User: A phenylalanine just after three loop glycines stands out at this site on the PTS EIIB type-3 domain-containing protein from Erysipelotrichaceae.

The target: MIKAAICCGGGFSSSTMAEHIKKGIKVYHLEQELSIEFCPFLLTSKKLDEFDIFILCPHLSRDVRKFNERYCRNNRPLYVLPIRMYGPVDVMELYTDIVDVMEIFEQTRQNPVHFPDEPDALKVTRIKTYRHVHTQ

The starting minibinder: SSEMEEYLAELDPKSRKKAEKLYKFLEKLKKEVESKGWSDEEKKAFFKKNLLEFLKKNPGSEFYASPVISYALEDELLDIADDAMFDLIDEIYQ

Predicted complex (target, then binder):
């Protein structure tokens, strides 16, 4: 089971998104594959060992490299969610990206985790998974 | 500008007010720092001291710090203020 944290610089959108994703996990029968918890970004440094992956809100894109240098040091994947996926995300799309992000991180050990040709999360405009957009 | 406005739009009114207040405060600190010939270490100490005083008067504002700093400051000052804020977070939530 993959333990994922949803992280934001404010509690509003991330906690709502986490509840939406938890409902989708039940609907798609992913309870054995994925768990989601909300984690305020400022507290994330204290919880690096509690999660397998950190899904960061797009508004944190400029802070992720400093956070990695200071705390994470490439020990856990940090994935900045594309701005158009943020919010009412399709849980199967998110799960698919998470699986692929963890595979990329296993090979690269570099944060933030980027899909090929997507080095800047603020410029990524897809609303679906990388796999969906680039293999179809 | 538009990035800060998009961020603010995602916040409830109470949180938005706190984030805006911090943004204006950081703009004030930026102008003061730019008028000085300080080293990076002196700039960091200045941000750390002033941010601590701000947080004492505005509890809960630390939750908005990362995005707000990134929108209010650029380049060198952004890096310095981030370091100062992470130091404060470590001390507050030890």
């Amino acid at each position: 089971m993959i333990k994922a944290a949803i992280c934001c610089g404010g509690g509003f959108s991330s906690s709502t998104m986490a509840e939406h994703i938890k409902k989708g996990i039940k609907v798609y029968h992913l309870e054995q594959e994925l768990s989601i918890e909300f984690c305020p970004f400022l507290l994330t440094s204290k919880k690096l060992d509690e999660f397998d992956i950190f899904i960061l809100c797009p508004h944190l894109s400029r802070d992720v490299r400093k956070f990695n240098e200071r705390y994470c040091r490439n020990n856990r994947p940090l994935y900045v969610l594309p701005i158009r996926m943020y919010g009412p995300v399709d849980v199967m799309e998110l799960y698919t990206d998470i699986v692929d992000v963890m595979e990329i991180f296993e090979q690269t050990r570099q944060n933030p985790v980027h899909f090929p040709d997507e080095p800047d999360a603020l410029k990524v405009t897809r609303i679906k998974t990388y796999r969906h957009v680039h293999t179809q | 500008s538009s990035e800060m406005e998009e961020y603010l739009a995602e916040l409830d009114p109470k949180s938005r007010k706190k984030a805006e207040k911090l943004y204006k405060f950081l703009e004030k600190l930026k102008k003061e720092v730019e008028s000085k010939g300080w080293s990076d270490e002196e700039k960091k100490a200045f941000f750390k001291k002033n941010l601590l005083e701000f947080l004492k008067k505005n509890p809960g504002s630390e939750f908005y710090a990362s995005p707000v700093i990134s929108y209010a400051l650029e380049d060198e000052l952004l890096d310095i203020a981030d370091d100062a804020m992470f130091d404060l977070i470590d001390e507050i939530y030890q």

Expert: All the structures and binding effects here are computed, and none is measured.

User: Is E6M+Y64A+L78Y something I'd regret ordering, binding-wise?

Expert: No, predicted binding improves, making this the best design so far. In binder helix 6, Leu78 has no lasting contact, whereas Tyr78 lies against target Arg62 and hydrogen-bonds to target Asp63. Binder Met6 and Ala64 make little contact, so the tyrosine plausibly helps, though this candidate doesn't isolate it.

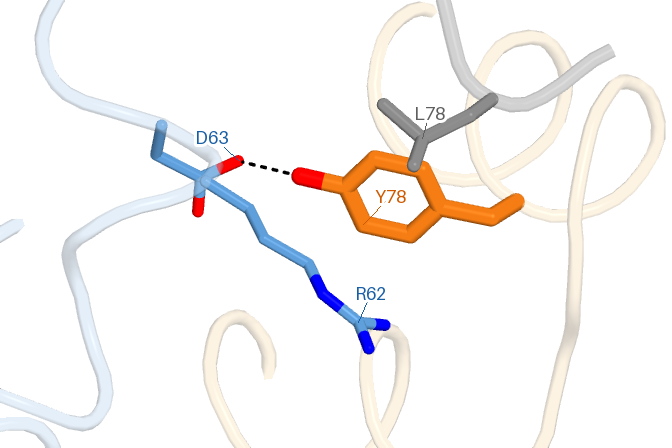
L78Y beside target Arg62 and Asp63, with the old side chain gray, the new orange and the target's residues blue. Only one of the repeated predictions is pictured each time, with dashes for its possible hydrogen bonds; the text follows the consensus of the predictions, so the two can differ.

User: What happens to binding if we go with Y7S+Y78K+Y93P?

Expert: It is predicted to get far weaker, with no reliable bound arrangement. The binder gives up three tyrosines that touch target His59, Arg62 and Leu43 respectively, and their individual costs can't be separated.

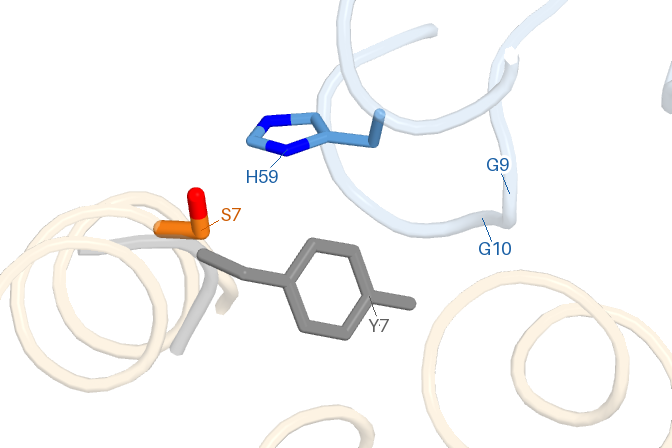
Y7S, overlaid on the earlier pose, near target Gly9, Gly10 and His59.

User: Would F86D be a gain or a loss for binding?

Expert: A predicted loss. Binder Phe86, in helix 6, nestles among target Phe41, Leu42, Asp63, Lys66, Arg70 and Tyr71, while aspartate reaches only Arg70. A small, charged group probably suits this partly oily hollow poorly.

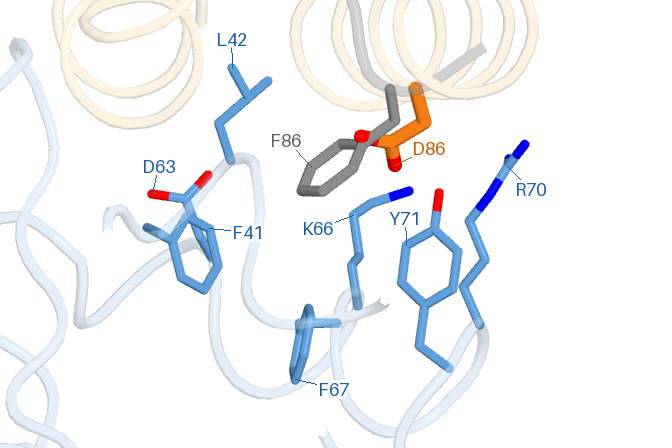
F86D among target Phe41, Leu42, Arg70 and Tyr71.

User: Rate E3A as a modification to binding.

Expert: Neutral, by prediction, so it isn't kept. Neither glutamate nor alanine at this helix 1 position holds a steady contact with the target.

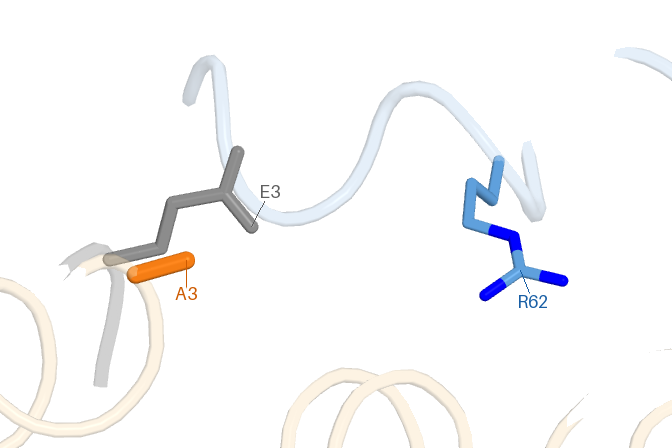
E3A with target Arg62.

User: Would I regret ordering E62D?

Expert: Not really; modelled binding is about unchanged. Binder Glu62, in helix 4, grazes target Leu42. Aspartate sits against it more fully, but an acid presumably offers leucine little either way. Glutamate stays.

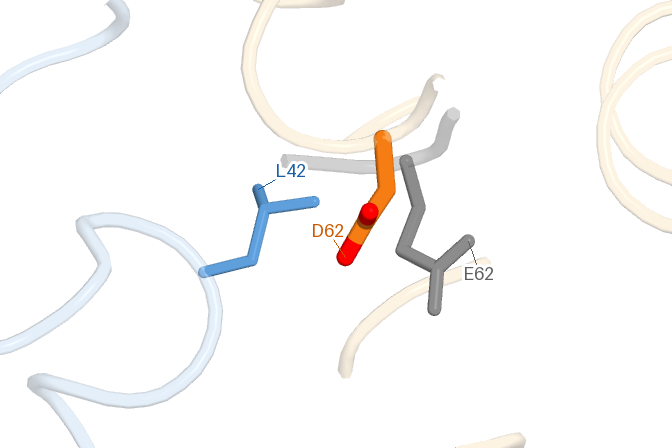
E62D beside target Leu42.

User: What happens if we go with A64H?

Expert: Predicted binding improves, and the mutation is carried forward. Binder Ala64, in helix 4, only brushes target Gly9, whereas histidine rests on target Gly10. Glycines leave their backbone exposed, which may suit a flat ring. The gain comes despite binder Tyr7 losing its hydrogen bond to target Gly9.

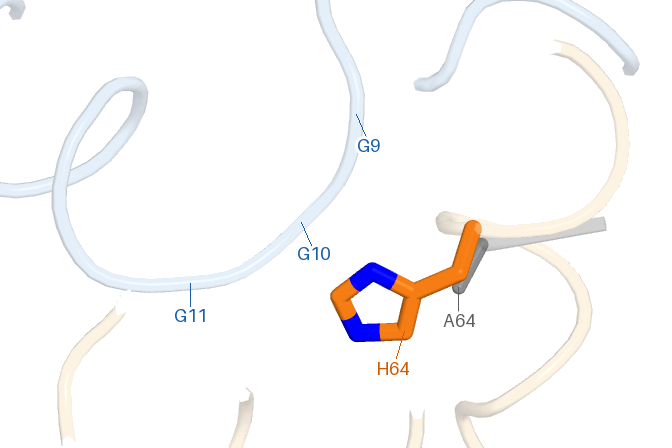
A64H beside target Gly9, Gly10 and Gly11.

User: Would Y7W+F63V+D87E be a gain or a loss?

Expert: A large predicted loss, and the binder can't be placed with confidence. Beforehand, binder Tyr7 touches target His59, binder Phe63 meets target Gly10 and Pro40, and binder Asp87 pairs with target Arg70. Any of the changes in size could spoil the fit.

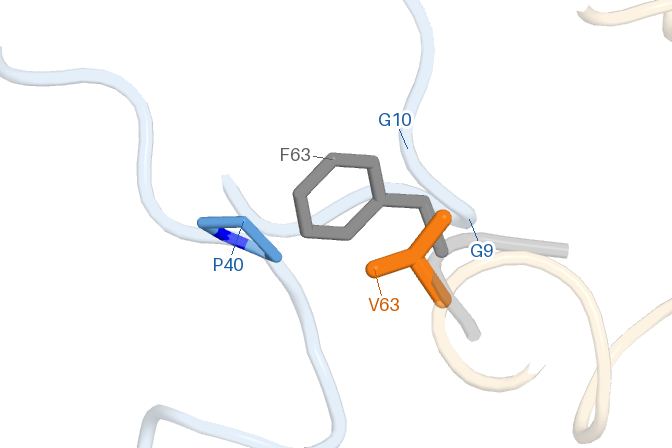
F63V near target Gly9, Gly10 and Pro40.

User: How would you rate S15Y?

Expert: Harmful, the predictions say. In binder helix 2, serine skims target Gly11, and tyrosine only skims target Phe12. Contacts form elsewhere along that loop, but binder Ser66 and Phe86 lose theirs with target Asp63, so the added bulk may shift the binder.

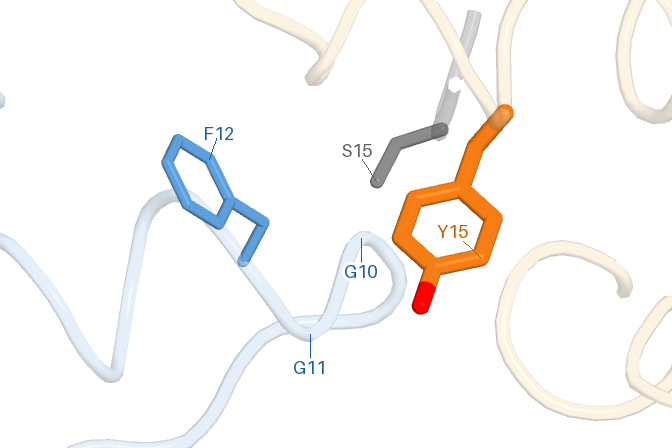
S15Y near target Gly10, Gly11 and Phe12.

User: Is P67A+D83P+Y93F an order I'd regret?

Expert: Probably; computed binding gets far worse, with no dependable complex. The original residues touch target His59, Lys66 and Leu43 respectively. Proline at binder position 83 removes a salt-bridging acid and could distort helix 6, but the other mutations may share the blame.

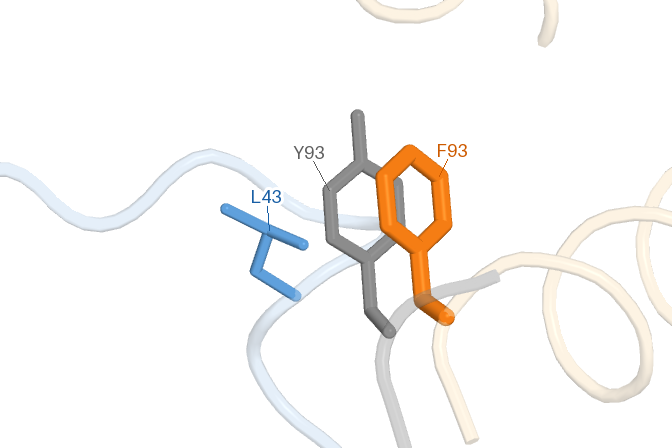
Y93F beside target Leu43.

User: What happens to binding with S70E?

Expert: It is expected to get much weaker. Binder Ser70, in helix 5, touches target Arg62 and makes a backbone hydrogen bond with it. Glutamate trades that bond for a salt bridge, while binder Tyr78 loses its bond to the same arginine's backbone and binder Phe86 leaves target Leu42. Crowding may outweigh the attractive charge.

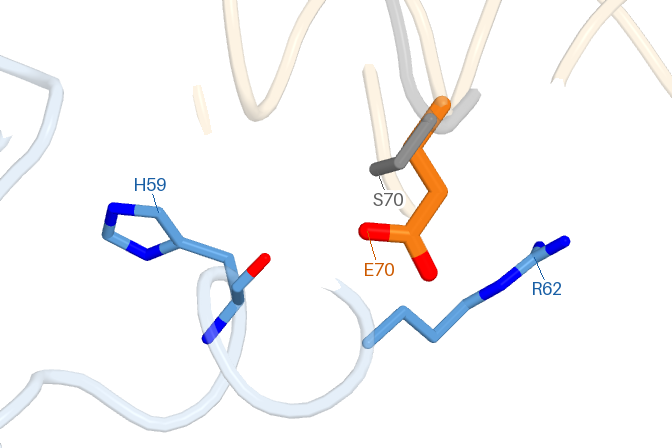
S70E near target His59 and Arg62.

User: Is D79E+D87L+D90A a gain or a loss?

Expert: A large loss in the prediction, leaving the binding mode uncertain. In helix 6, binder Asp87 and Asp90 both form salt bridges with target Arg70, and Asp90 also hydrogen-bonds to target Tyr71. Removing those acids seems a likelier cause than lengthening binder Asp79, which hardly reaches target Lys66.

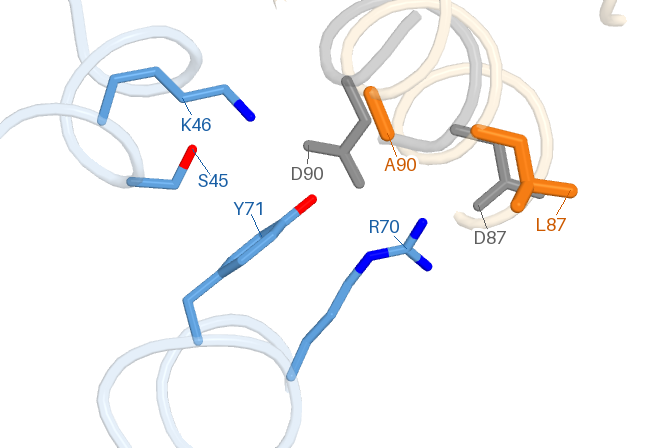
D87L+D90A, overlaid on the earlier pose, near target Arg70 and Tyr71.

User: Rate E10Q for binding.

Expert: Harmful, as modelled. Binder Glu10, in helix 1, leans on target Tyr86, and glutamine hydrogen-bonds to it instead. The contacts don't explain the decline.

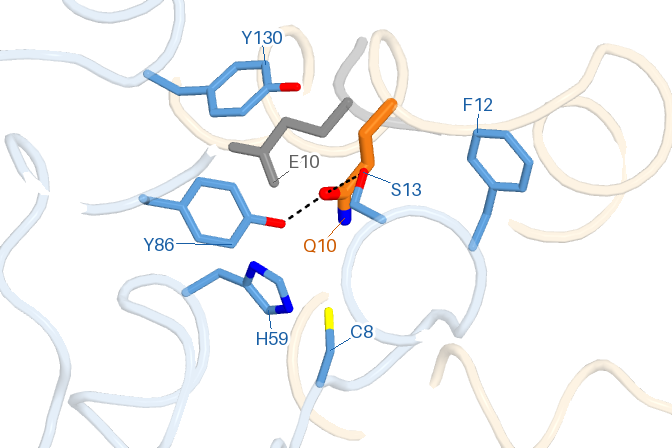
E10Q near target Phe12, His59 and Tyr86.

User: Would I regret Y78A?

Expert: Probably; predicted binding gets far worse. Binder Tyr78 lies along target Arg62 and hydrogen-bonds to its backbone and to target Asp63, while alanine scarcely reaches the arginine. Neighbouring contacts go too, including binder Asp82's salt bridge with target Lys66. A large side chain here appears to brace the whole patch.

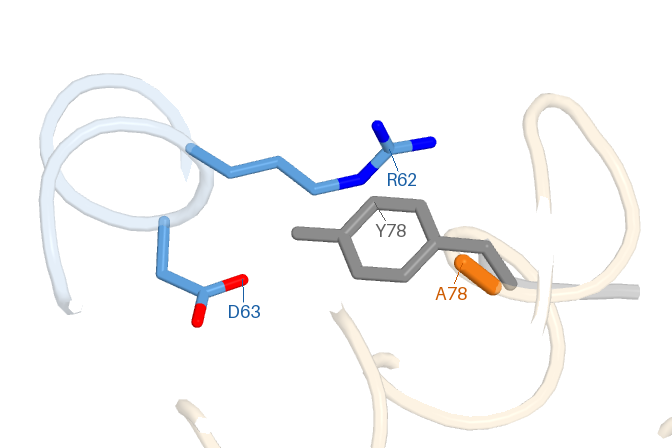
Y78A beside target Arg62 and Asp63.

User: What happens if we go with L73F+Y78F+F86W?

Expert: Computed binding improves, and this candidate becomes the best design so far. Compared with phenylalanine, binder Trp86 lets go of target Lys66 but adds target Phe41, Phe67 and a hydrogen bond to Asp63, plausibly filling the hollow better. Binder Phe78 gives up the tyrosine's hydrogen bonds yet touches target Arg62 and Lys66, suggesting the ring matters more than the hydroxyl. Binder loop position 73 goes from grazing that arginine to a backbone hydrogen bond with it. No single mutation can take the credit.

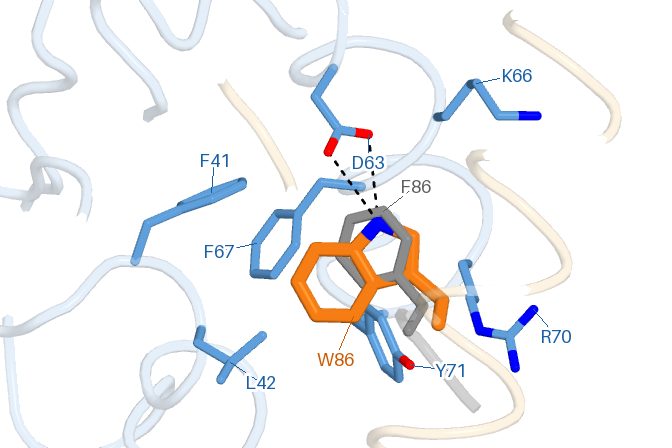
F86W among target Phe41, Asp63, Phe67 and Tyr71.

User: Would D82W be a gain or a loss?

Expert: A predicted gain, and it is kept. Binder Asp82, in helix 6, touches target Lys66 but sits near the like charge of target Asp63. Tryptophan hydrogen-bonds to that acid, taking over from binder Trp86, and spreads across target Lys66, Phe67 and Arg70. It probably both relieves repulsion and buries more surface.

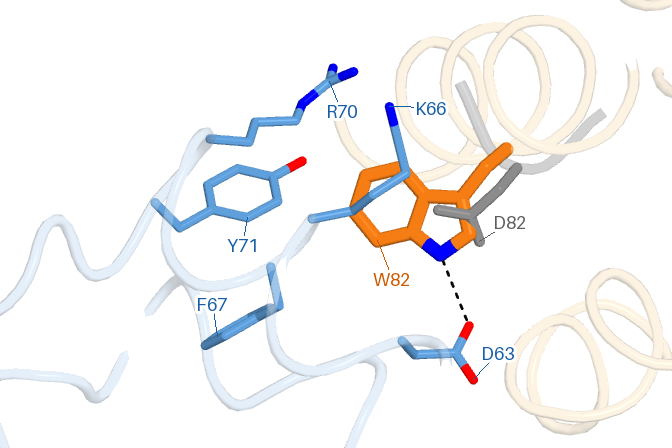
D82W among target Asp63, Lys66, Phe67 and Arg70.

User: Rate L11T as a modification.

Expert: Expected to be neutral, so leucine stays. In a binder loop, Leu11 touches target Phe12, while threonine touches target Gly11, apparently an even trade.

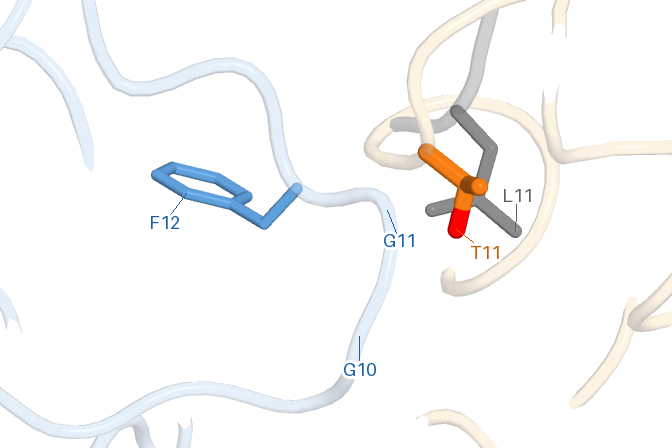
L11T near target Gly10, Gly11 and Phe12.

User: Is Y7G+D90E+Y93F something I'd regret ordering?

Expert: Probably; modelled binding is far worse, with no trustworthy placement. Glycine removes binder Tyr7's contacts with target Gly10 and His59 and may loosen helix 1. The other mutations alter binder Asp90, which holds target Arg70 and Tyr71, and binder Tyr93, which covers target Leu42 and Leu43. Any of them could contribute.

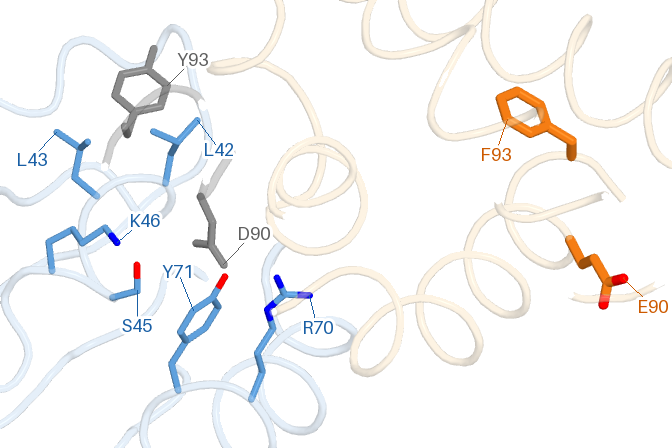
D90E+Y93F, overlaid on the earlier pose, near target Leu42, Leu43, Arg70 and Tyr71.

User: Which design is best overall?

Expert: The one carrying E6M+Y64H+L73F+L78F+D82W+F86W relative to the start. It is predicted to bind far better than the starting design, with a confidently modelled interface.

Its sequence: SSEMEMYLAELDPKSRKKAEKLYKFLEKLKKEVESKGWSDEEKKAFFKKNLLEFLKKNPGSEFHASPVISYAFEDELFDIAWDAMWDLIDEIYQ

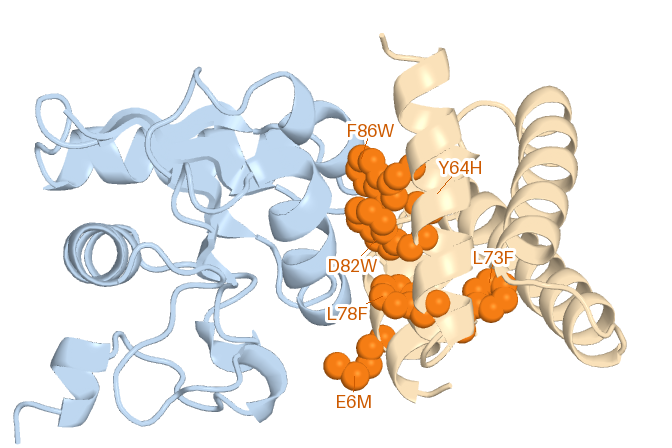
The whole final complex, with the target pale blue, the binder pale orange and side chains that differ from the start as orange spheres.

User: So what does this target want from a binder?

Expert: The predictions favor aromatic side chains along binder helix 6, facing the target helix that carries Arg62 through Tyr71: a ring at 78, tryptophan at 82 and a large ring at 86. They also favor histidine over alanine at binder position 64, against the target's glycine loop.

Around that core, the best design keeps binder Asp79, Asp83, Asp87 and Asp90 opposite target Lys66 and Arg70, plus binder Tyr7, Phe63, Pro67 and Tyr93. The case for these is less certain, since they change only in combinations.

The predictions argue against an acid at binder position 82 or 86, alanine at 78, glutamate in place of the small Ser70, tyrosine at 15 and glutamine in place of Glu10.